Antibody recognition of a DUF1870 family protein from Mobiluncus mulieris

Target sequence: MTGAEFRLKRRTLGLSIEEFAERLKVNLRTVRRWENGEWEIPPNAIAFLDNLWQKNIEKANIVLDRLDSIATEQGKDPETVVLHTYRTRKGHYEADPGQTWSEHTSAIGIIAIALELYGYPFTVEYVENPELTREDEGEHPCGN

Starting antibody Fv, with VH and VL each numbered sequentially: VH: EVKLQESGPSLVKPSQTLSLTCSVTGDSIDKGKWSWIRQFPGNRLEYMGFVRLFFFISYNPSLKSRISITRDTSKNQYYLDLNSVTTEDTAVYYCANDRAAYWGQGTTVTVSS VL: DIELTQSPATLSVTPGNSVSISCRASQSLDFGIQFIPLFWYQQKSHESPRLLIKYASKLESGIPSRFSGSGSGTDFTLSINSVETEDLAVYFCQQRLQLYQTFGGGTKLEIK

A model of the two together, with the target as the first chain:
């Protein structure tokens, strides 16, 4: 895996260098050197990134499998899929603290591309009601 | 009504390539996920792989060096090629539509000298 | 890879009684949404497998209502209420979470 490929996959998954470095317990400069081609990327870093990449492909396939099944049962194209994103970092963290807000948004984007490629219509909506979230937009909770 | 039918040789010699055809009627293979699954003596089922449009293809990791799944949409058929077979590849081979979980009736392939 | 362990391997039952078949996954099949990619199949002698249960709990069209599925996470159950003689078969679970899908080893249902 080249440094360019490593950077492309990390960015596609919505992970900053800082977030990625923290998960691998390495200095962020180490990740920069891998991506710039200055240092050889260790196998464990490649395996970690490829596992995250594969999981996103699996999510897309699961959604496609579900819609394929619905289309067959109904004998027609399914109704428009509603994909959900979060308006704020706080809103996402409360729902799923095991993934970052940017990582979640990127995962939804990957699914959206798959839906369009295979001809399934979709819309995107926020989970949070605008009226309920305006007063909460100040402060991020811990940890991103 | 969707029907899947496997066809190909029932006997293959070791080291040769096993080639099977799945003929599909009642649905188009342009949409959905189309699979090959085999069943060994003793009932164990093994998923071999699938194909979707746009080169979205996945293979069982244990087979990935030997397997190819392809399709011909003009004939509404998809194919299995398994290279370098051994007696351990003796099984009943099924084609399947995972979208509606339709299965063919299966074809028995024996790998023997 | 996700391994699926079925138990028991063989089950004997008197017609009219109820049975349960277990499928345990080596890792959680929950995807963070309400549909869990676990499926149940019935295979009678000399036949191809037939889909019974989709997404852990949804009965396939045309399958008798005495069949039901339940479970989440790693633990799943196929239940047959009031077993009939035509239910003599091998039953398999399957996960479709990963691109490499796997099956359980099967449970043979025998009639006493």
């Amino acid at each position: 895996m080249t440094g360019a490929e490593f950077r492309l996959k990390r960015r596609t998954l919505g992970l900053s260098i800082e977030e990625f470095a923290e998960r691998l317990k390495v200095n962020l400069r180490t990740v920069r050197r891998w991506e710039n081609g200055e240092w050889e990327i260790p196998p464990n870093a490649i395996a970690f990134l490829d596992n995250l990449w594969q999981k996103n492909i699996e999510k897309a396939n699961i959604v496609l499998d579900r819609l394929d099944s619905i289309a067959t049962e109904q004998g027609k194209d399914p109704e428009t899929v509603v994909l959900h994103t979060y308006r704020t970092r706080k809103g996402h963290y409360e729902a799923d603290p095991g993934q970052t807000w940017s990582e979640h948004t990127s995962a939804i984007g990957i699914i959206a591309i798959a839906l369009e490629l295979y001809g399934y219509p979709f819309t995107v909506e926020y989970v949070e009601n605008p009226e309920l979230t305006r007063e909460d937009e100040g402060e991020h909770p811990c940890g991103n | 009504e969707v029907k899947l039918q496997e066809s190909g040789p029932s006997l293959v010699k070791p080291s040769q390539t096993l080639s099977l055809t799945c003929s599909v009627t009642g649905d188009s293979i342009d949409k959905g996920k189309w699979s090959w699954i085999r069943q060994f003596p003793g009932n164990r089922l093994e998923y071999m792989g699938f194909v979707r449009l746009f080169f979205f293809i996945s293979y069982n990791p244990s087979l990935k060096s030997r397997i190819s799944i392809t399709r011909d949409t003009s004939k509404n058929q998809y194919y299995l090629d398994l290279n370098s077979v051994t007696t351990e590849d003796t099984a009943v081979y099924y084609c399947a539509n995972d979208r509606a979980a339709y299965w063919g009736q299966g074809t028995t392939v024996t790998v023997s000298s | 890879d996700i391994e699926l362990t079925q138990s028991p391997a063989t089950l004997s039952v008197t017609p009219g009684n109820s049975v349960s078949i277990s499928c345990r996954a080596s890792q959680s099949l929950d995807f963070g949404i309400q549909f869990i990619p676990l499926f149940w199949y019935q295979q009678k002698s000399h036949e191809s497998p037939r889909l019974l249960i989709k997404y852990a709990s949804k009965l396939e069209s045309g399958i008798p209502s005495r069949f039901s599925g339940s479970g989440s996470g790693t633990d799943f159950t196929l239940s047959i209420n009031s077993v009939e003689t035509e239910d003599l078969a091998v039953y398999f679970c399957q996960q479709r979470l990963q691109l490499y899908q796997t099956f359980g080893g099967g449970t043979k249902l025998e009639i006493k």

All structures and binding outcomes described here were computed rather than measured.

Trial 1. VH L53G and R99T made predicted binding stronger than in the starting design. VH Arg99 had lain against target Asp68 and hydrogen-bonded to Thr72; the shorter threonine rested on Asp65 instead. VH Gly53 only grazed target Tyr118, and VH Arg52 took over the backbone hydrogen bond to that residue, while VH Phe54 left target Leu117 and Tyr118. Smaller side chains may have eased the fit, though neither swap was tested alone. This design became the running best.

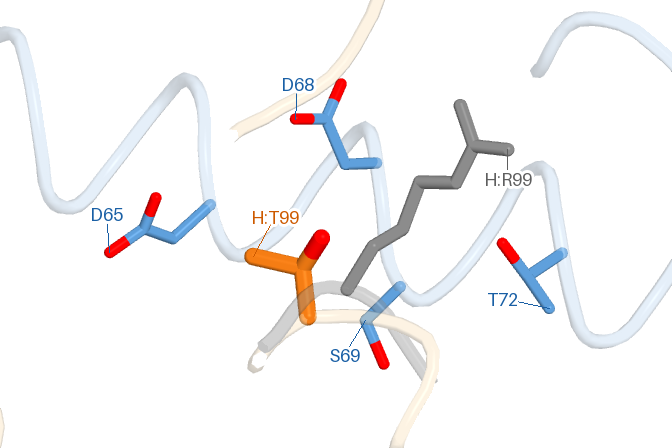
VH R99T beside target Asp65, Asp68, Ser69 and Thr72, with the old side chain gray, the new one orange and target residues blue. Throughout, dashed lines are the polar contacts of just the one model drawn; the text follows the consensus of the predictions, so the two can differ.

Trial 2. What VH A100V with VL G32L, Y55F and L97Q produced was weaker predicted binding. VH Val100 and VL Phe55 kept their predecessors' contacts with target Thr72 and Arg66, and VL Leu32 found no partner. Polar VL Gln97, however, only brushed target Ile62, where leucine had packed. VL Phe35 also lost Ile62, and VL Lys58 lost a salt bridge to target Glu73. Poorer cover of the hydrophobic Ile62 may have contributed. The swaps were dropped.

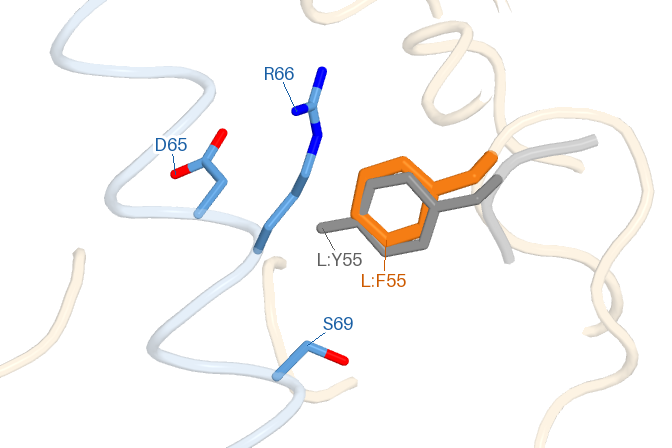
VL Y55F beside target Asp65, Arg66 and Ser69.

Trial 3. The variant with VH G32R and VL G32E, Q34G and Q98T roughly paralleled the running best in predicted binding. Two salt bridges formed where glycines had offered little: VH Arg32 to target Asp68, and VL Glu32 to target Lys59. VL Thr98 still lay against target Glu58, and VL position 34 stayed out of contact. The new charge pairs brought no net benefit in this combination, which was not kept.

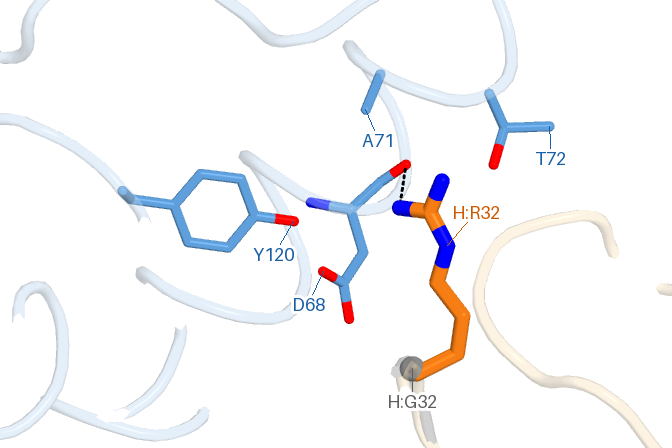
VH G32R beside target Asp68, Ala71, Thr72 and Tyr120.

Trial 4. VH F56M with VL F35D and L99Y made predicted binding much weaker. No reliable complex emerged, so only the old contacts offered clues. VH Phe56 had covered target Ile57 and Asn61, VL Phe35 had covered Ile62 and Arg66, and VL Leu99 had fitted against Glu58 and Asn61. Placing a charged aspartate by Ile62 was one plausible cost, but three packing sites had changed at once. All three swaps were discarded.

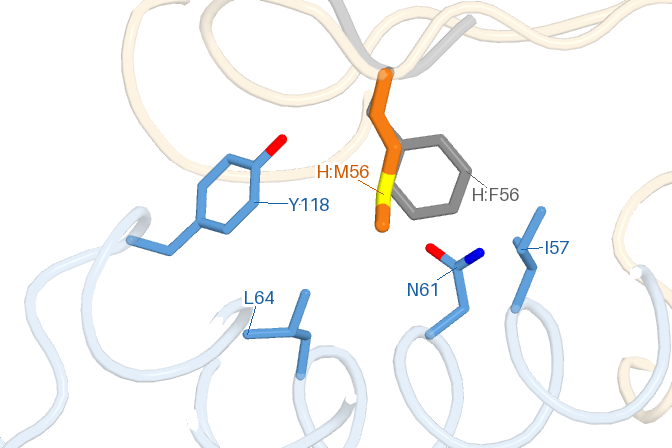
VH F56M beside target Ile57, Asn61, Leu64 and Tyr118.

Trial 5. VH G32R and F56W with VL G32E and K58E produced tighter predicted binding. The salt bridges of trial 3 returned, and VH Arg32 also hydrogen-bonded to target Tyr120. The larger ring of VH Trp56 retained target Ile57 and Asn61 and reached Leu64 and Tyr118. VL Lys58 had paired with target Glu73 but sat near the like charge of Arg66; glutamate formed a salt bridge with that arginine instead. VH Thr99 gained a backbone hydrogen bond to target Ser69, and VH Tyr102 met Thr72. Given trial 3, the broader ring and the charge reversal were the likelier sources of the gain. All four swaps were carried forward.

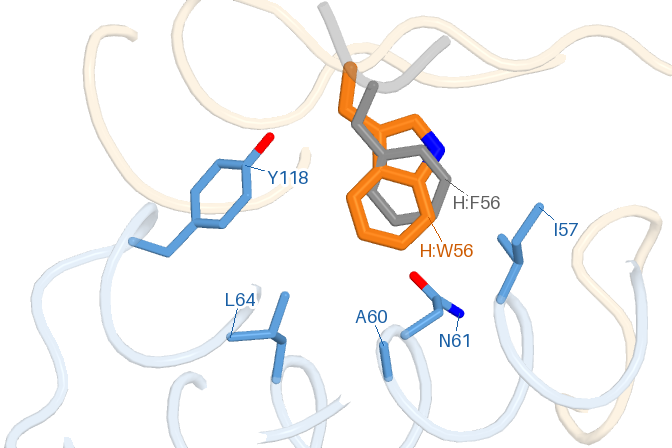
VH F56W beside target Ile57, Ala60, Asn61, Leu64 and Tyr118.

Trial 6. The variant with VH R52L and VL E58Y and Y100A fell far short of the running best in predicted binding, and its placement on the target was uncertain. VH Arg52 had bridged target Asp65 and Asp68, hydrogen-bonded to Asn61, and leaned on Leu64 and Tyr118. Leucine could supply none of those polar interactions. VL Tyr58 also removed the charge facing target Arg66, whereas VL Tyr100 had held no lasting contact. The lost charge pairs probably mattered most, and the variant was set aside.

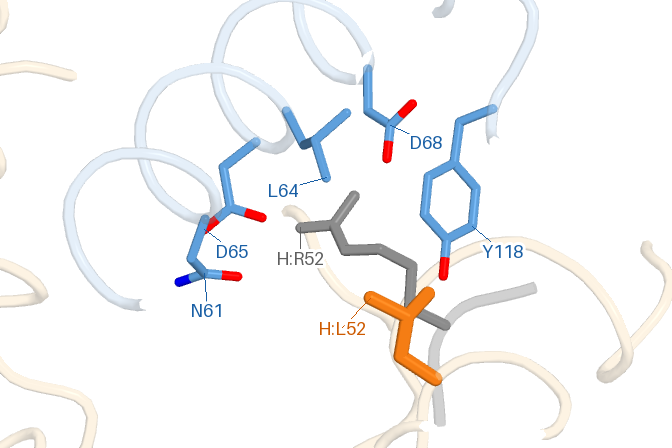
VH R52L beside target Asn61, Leu64, Asp65, Asp68 and Tyr118.

Trial 7. VH K33H and VL I33V made predicted binding weaker. The salt bridge from VH Lys33 to target Asp65 became a hydrogen bond from histidine, which is shorter and usually uncharged. VL position 33 gave up only a glancing contact with target Val63, while VH Thr99 and Tyr102 lost target Ser69 and Thr72. The result suggested a preference for a full positive charge beside Asp65. Neither swap was kept.

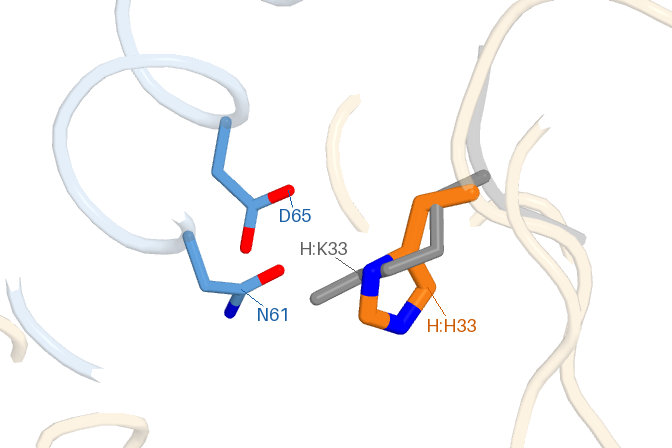
VH K33H beside target Asn61 and Asp65.

Trial 8. What VH G53K with VL F31K and Y100T produced was essentially unaltered predicted binding. VH Lys53 packed against target Tyr118 with a backbone hydrogen bond, and VH Phe54 returned to Leu117 and Tyr118. Conversely, VL Lys31 abandoned the phenylalanine's contacts with target Lys59 and Ile62, VH Arg52 lost its bond to Asn61, and VH Thr99 left Asp65 and Ser69. VL Thr100 had no partner. Gains and losses apparently cancelled, and the running best stood.

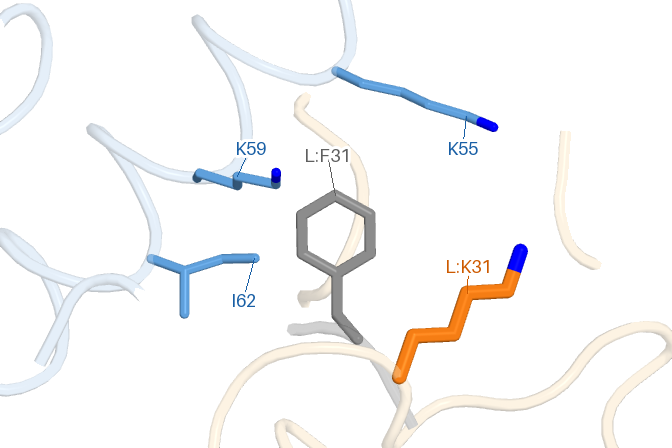
VL F31K beside target Lys55, Lys59 and Ile62.

Trial 9. The variant with VH A100S and VL L97I about matched the running best in predicted binding. The hydroxyl of VH Ser100 added a hydrogen bond to target Thr72, and VL Ile97 settled against target Ile62, which leucine by then only skimmed. VH Thr99 gained target Asp68, but VH Tyr102 lost Thr72. These modest adjustments were not retained.

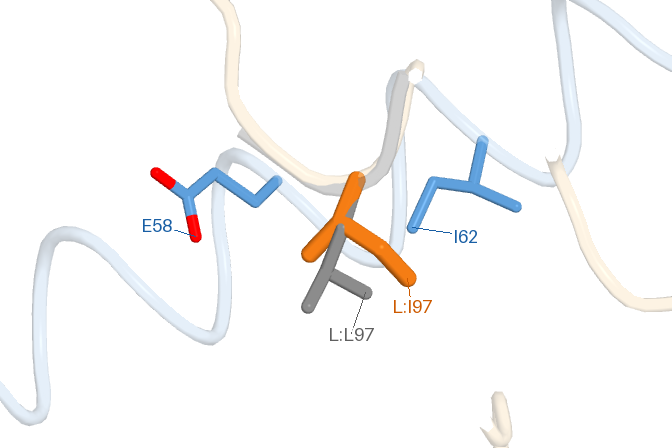
VL L97I beside target Glu58 and Ile62.

Trial 10. VL E32D, I33Y, E60I and Y100I made predicted binding little different. The shorter VL Asp32 lost the salt bridge to target Lys59. VL Ile60 removed a negative charge near target Glu73, and VL Tyr33 and Ile100 made no persistent contact. VL Phe31 gained target Val63, and VL Lys54 bonded to Ser69 but approached the positive Arg66. Relieved repulsion may have offset the lost bridge. The running best was unchanged.

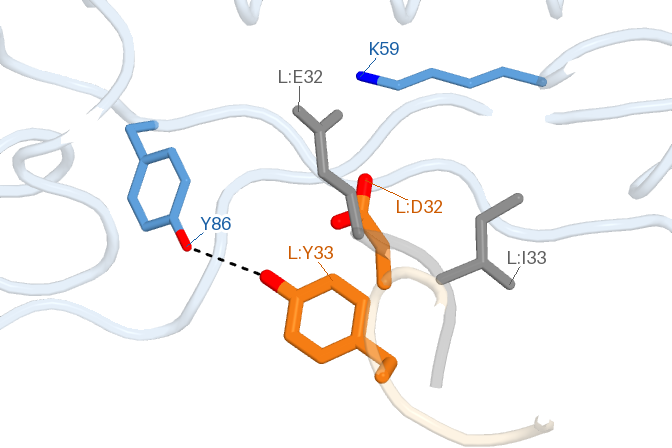
VL I33Y and E32D with target Lys59 and Tyr86, the old binder laid onto the new pose.

Trial 11. VL Y55H, L97K and L99I produced much weaker predicted binding. VL His55 stayed against target Arg66 and added a hydrogen bond, while VL Lys97 skimmed target Glu58 and Ile62 as leucine had. VL Ile99 kept target Glu58 and Asn61 and reached Ile57, but lacked leucine's backbone hydrogen bond to Glu58. That loss, or a charge near Ile62, may have hurt, but the contacts did not account for so large a drop. The swaps were dropped.

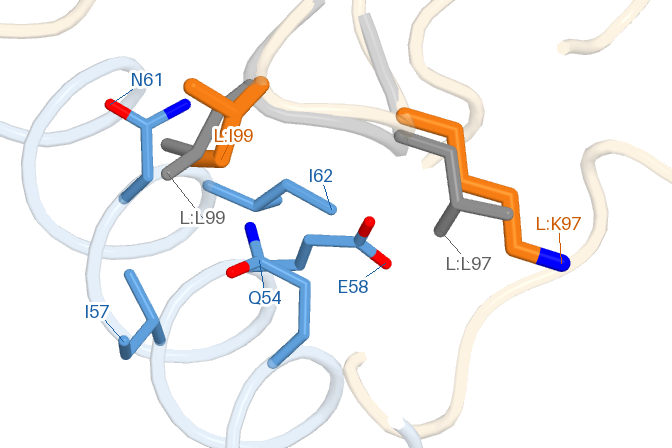
VL L99I and L97K beside target Gln54, Ile57, Glu58, Asn61 and Ile62.

Trial 12. The variant with VL F31M, E32Y, L97F and Y100N was about level with the running best in predicted binding. VL Met31 kept target Ile62 but not Lys59, and VL Tyr32 traded the Lys59 salt bridge for packing against target His104. VL Phe97 remained marginal and VL Asn100 unengaged. VH Trp56 lost target Leu64, and VL Leu99 lost its packing against Glu58. As in trial 10, the Lys59 bridge appeared dispensable. Nothing was carried forward.

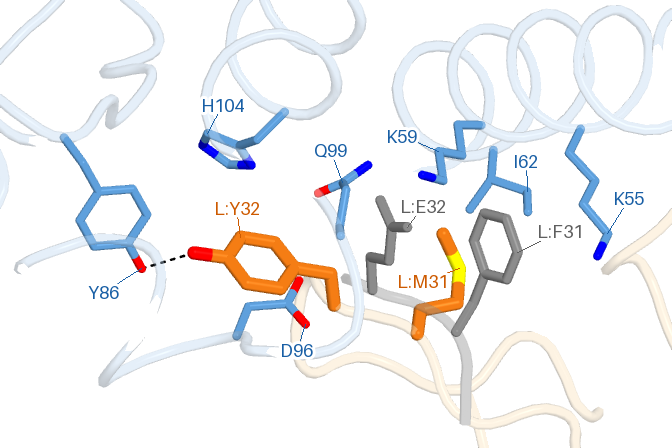
VL E32Y and F31M with target residues including Lys59, Ile62 and His104.

Trial 13. VL E60K and L99H made predicted binding weaker. VL Lys60 removed the like-charge pairing with target Glu73 but scarcely reached it. VL His99 still touched target Glu58, yet lost both the backbone hydrogen bond to it and the packing against Asn61. Together with trial 11, this suggested that leucine's shape suited the site. Both swaps were discarded.

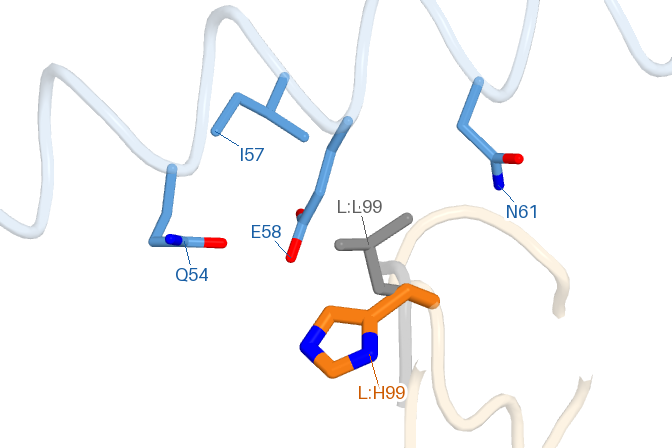
VL L99H beside target Gln54, Ile57, Glu58 and Asn61.

Trial 14. What VH F55R with VL Y55D and L97Y produced was far weaker predicted binding. No dependable binding geometry was found. VH Phe55 had made no regular contact and VL Leu97 only light ones, but VL Tyr55 had lain against target Arg66. Although aspartate complements arginine in charge, it lacks the ring's broad surface. That was a possible explanation, which this combination could not establish. The running best stood.

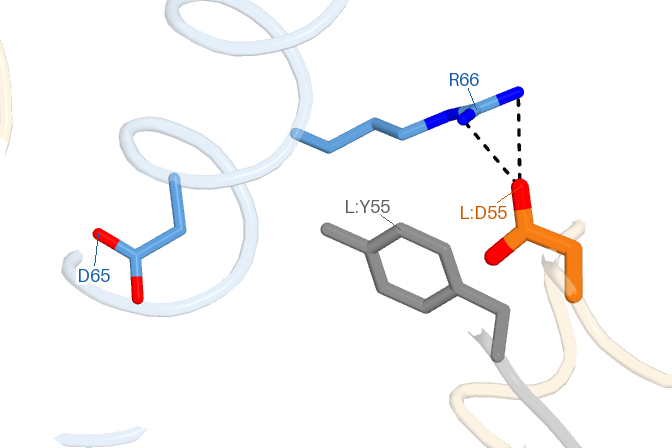
VL Y55D beside target Asp65 and Arg66.

Trial 15. The variant with VL I33Y, F35I and L97Y outperformed the running best in predicted binding. VL Tyr97 packed against target Ile62, and VL Ile35 preserved the phenylalanine's contacts with Ile62 and Arg66. VL Tyr33 exchanged a faint contact with target Val63 for equally faint ones with Val82, Leu83, His84 and Ile108. VL Phe31 gained target Val63, VL Tyr55 hydrogen-bonded to the Arg66 backbone, and VH Thr99 gained Asp68. VH contacts with target Leu64, Ser69 and, through Tyr102, Thr72 were lost. Both tyrosine swaps had appeared earlier in variants that brought no gain, so the benefit may have come from repacking around Ile62 as a group. All three swaps were kept.

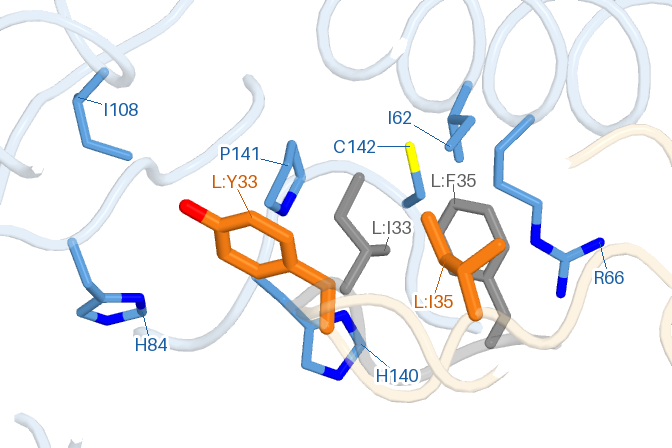
VL I33Y and F35I with target residues including Ile62, Arg66, His84 and Ile108, the old binder laid onto the new pose.

The best design overall was that of trial 15, with a confidently modelled interface and far stronger predicted binding than the start. It carried VH G32R, L53G, F56W and R99T, and VL G32E, I33Y, F35I, K58E and L97Y.

Final sequences: VH: EVKLQESGPSLVKPSQTLSLTCSVTGDSIDKRKWSWIRQFPGNRLEYMGFVRGFFWISYNPSLKSRISITRDTSKNQYYLDLNSVTTEDTAVYYCANDTAAYWGQGTTVTVSS VL: DIELTQSPATLSVTPGNSVSISCRASQSLDFEYQIIPLFWYQQKSHESPRLLIKYASELESGIPSRFSGSGSGTDFTLSINSVETEDLAVYFCQQRYQLYQTFGGGTKLEIK

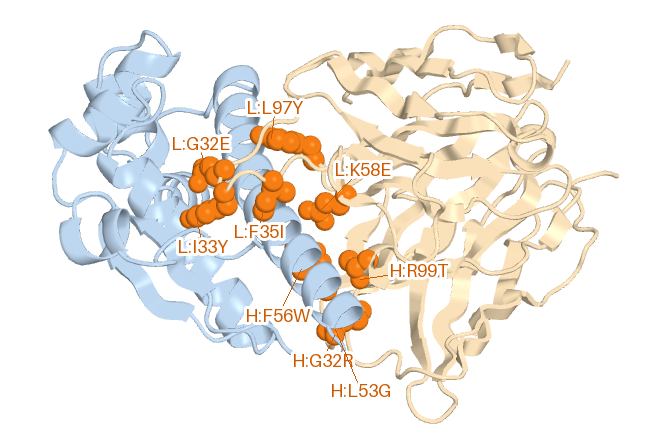
The final complex, with the target pale blue, the binder pale orange and side chains that differ from the start shown as orange spheres.

The predictions favored a binder that matched both the charges and the hydrophobic patches along the target helix running from Ile57 to Glu73. Target Asp65 and Asp68 called for long, positive side chains, supplied by VH Arg32, Lys33 and Arg52, with a small threonine alongside at VH 99. Target Arg66 was suited by glutamate at VL 58 and tyrosine at VL 55, while VL Lys54 paired with Glu73. A large aromatic at VH 56 covered target Ile57, Asn61 and Tyr118. Hydrophobic or aromatic side chains at VL 31, 35 and 97 surrounded target Ile62, and leucine at VL 99 fitted against target Glu58 and Asn61.

The predictions disfavored variants that removed the positive charge at VH 33 or 52, replaced VL Leu99, put aspartate at VL 35 or 55, or put glutamine or lysine at VL 97. Every swap came with others, so these preferences remained inferences. An added salt bridge or hydrogen bond did not by itself ensure stronger predicted binding.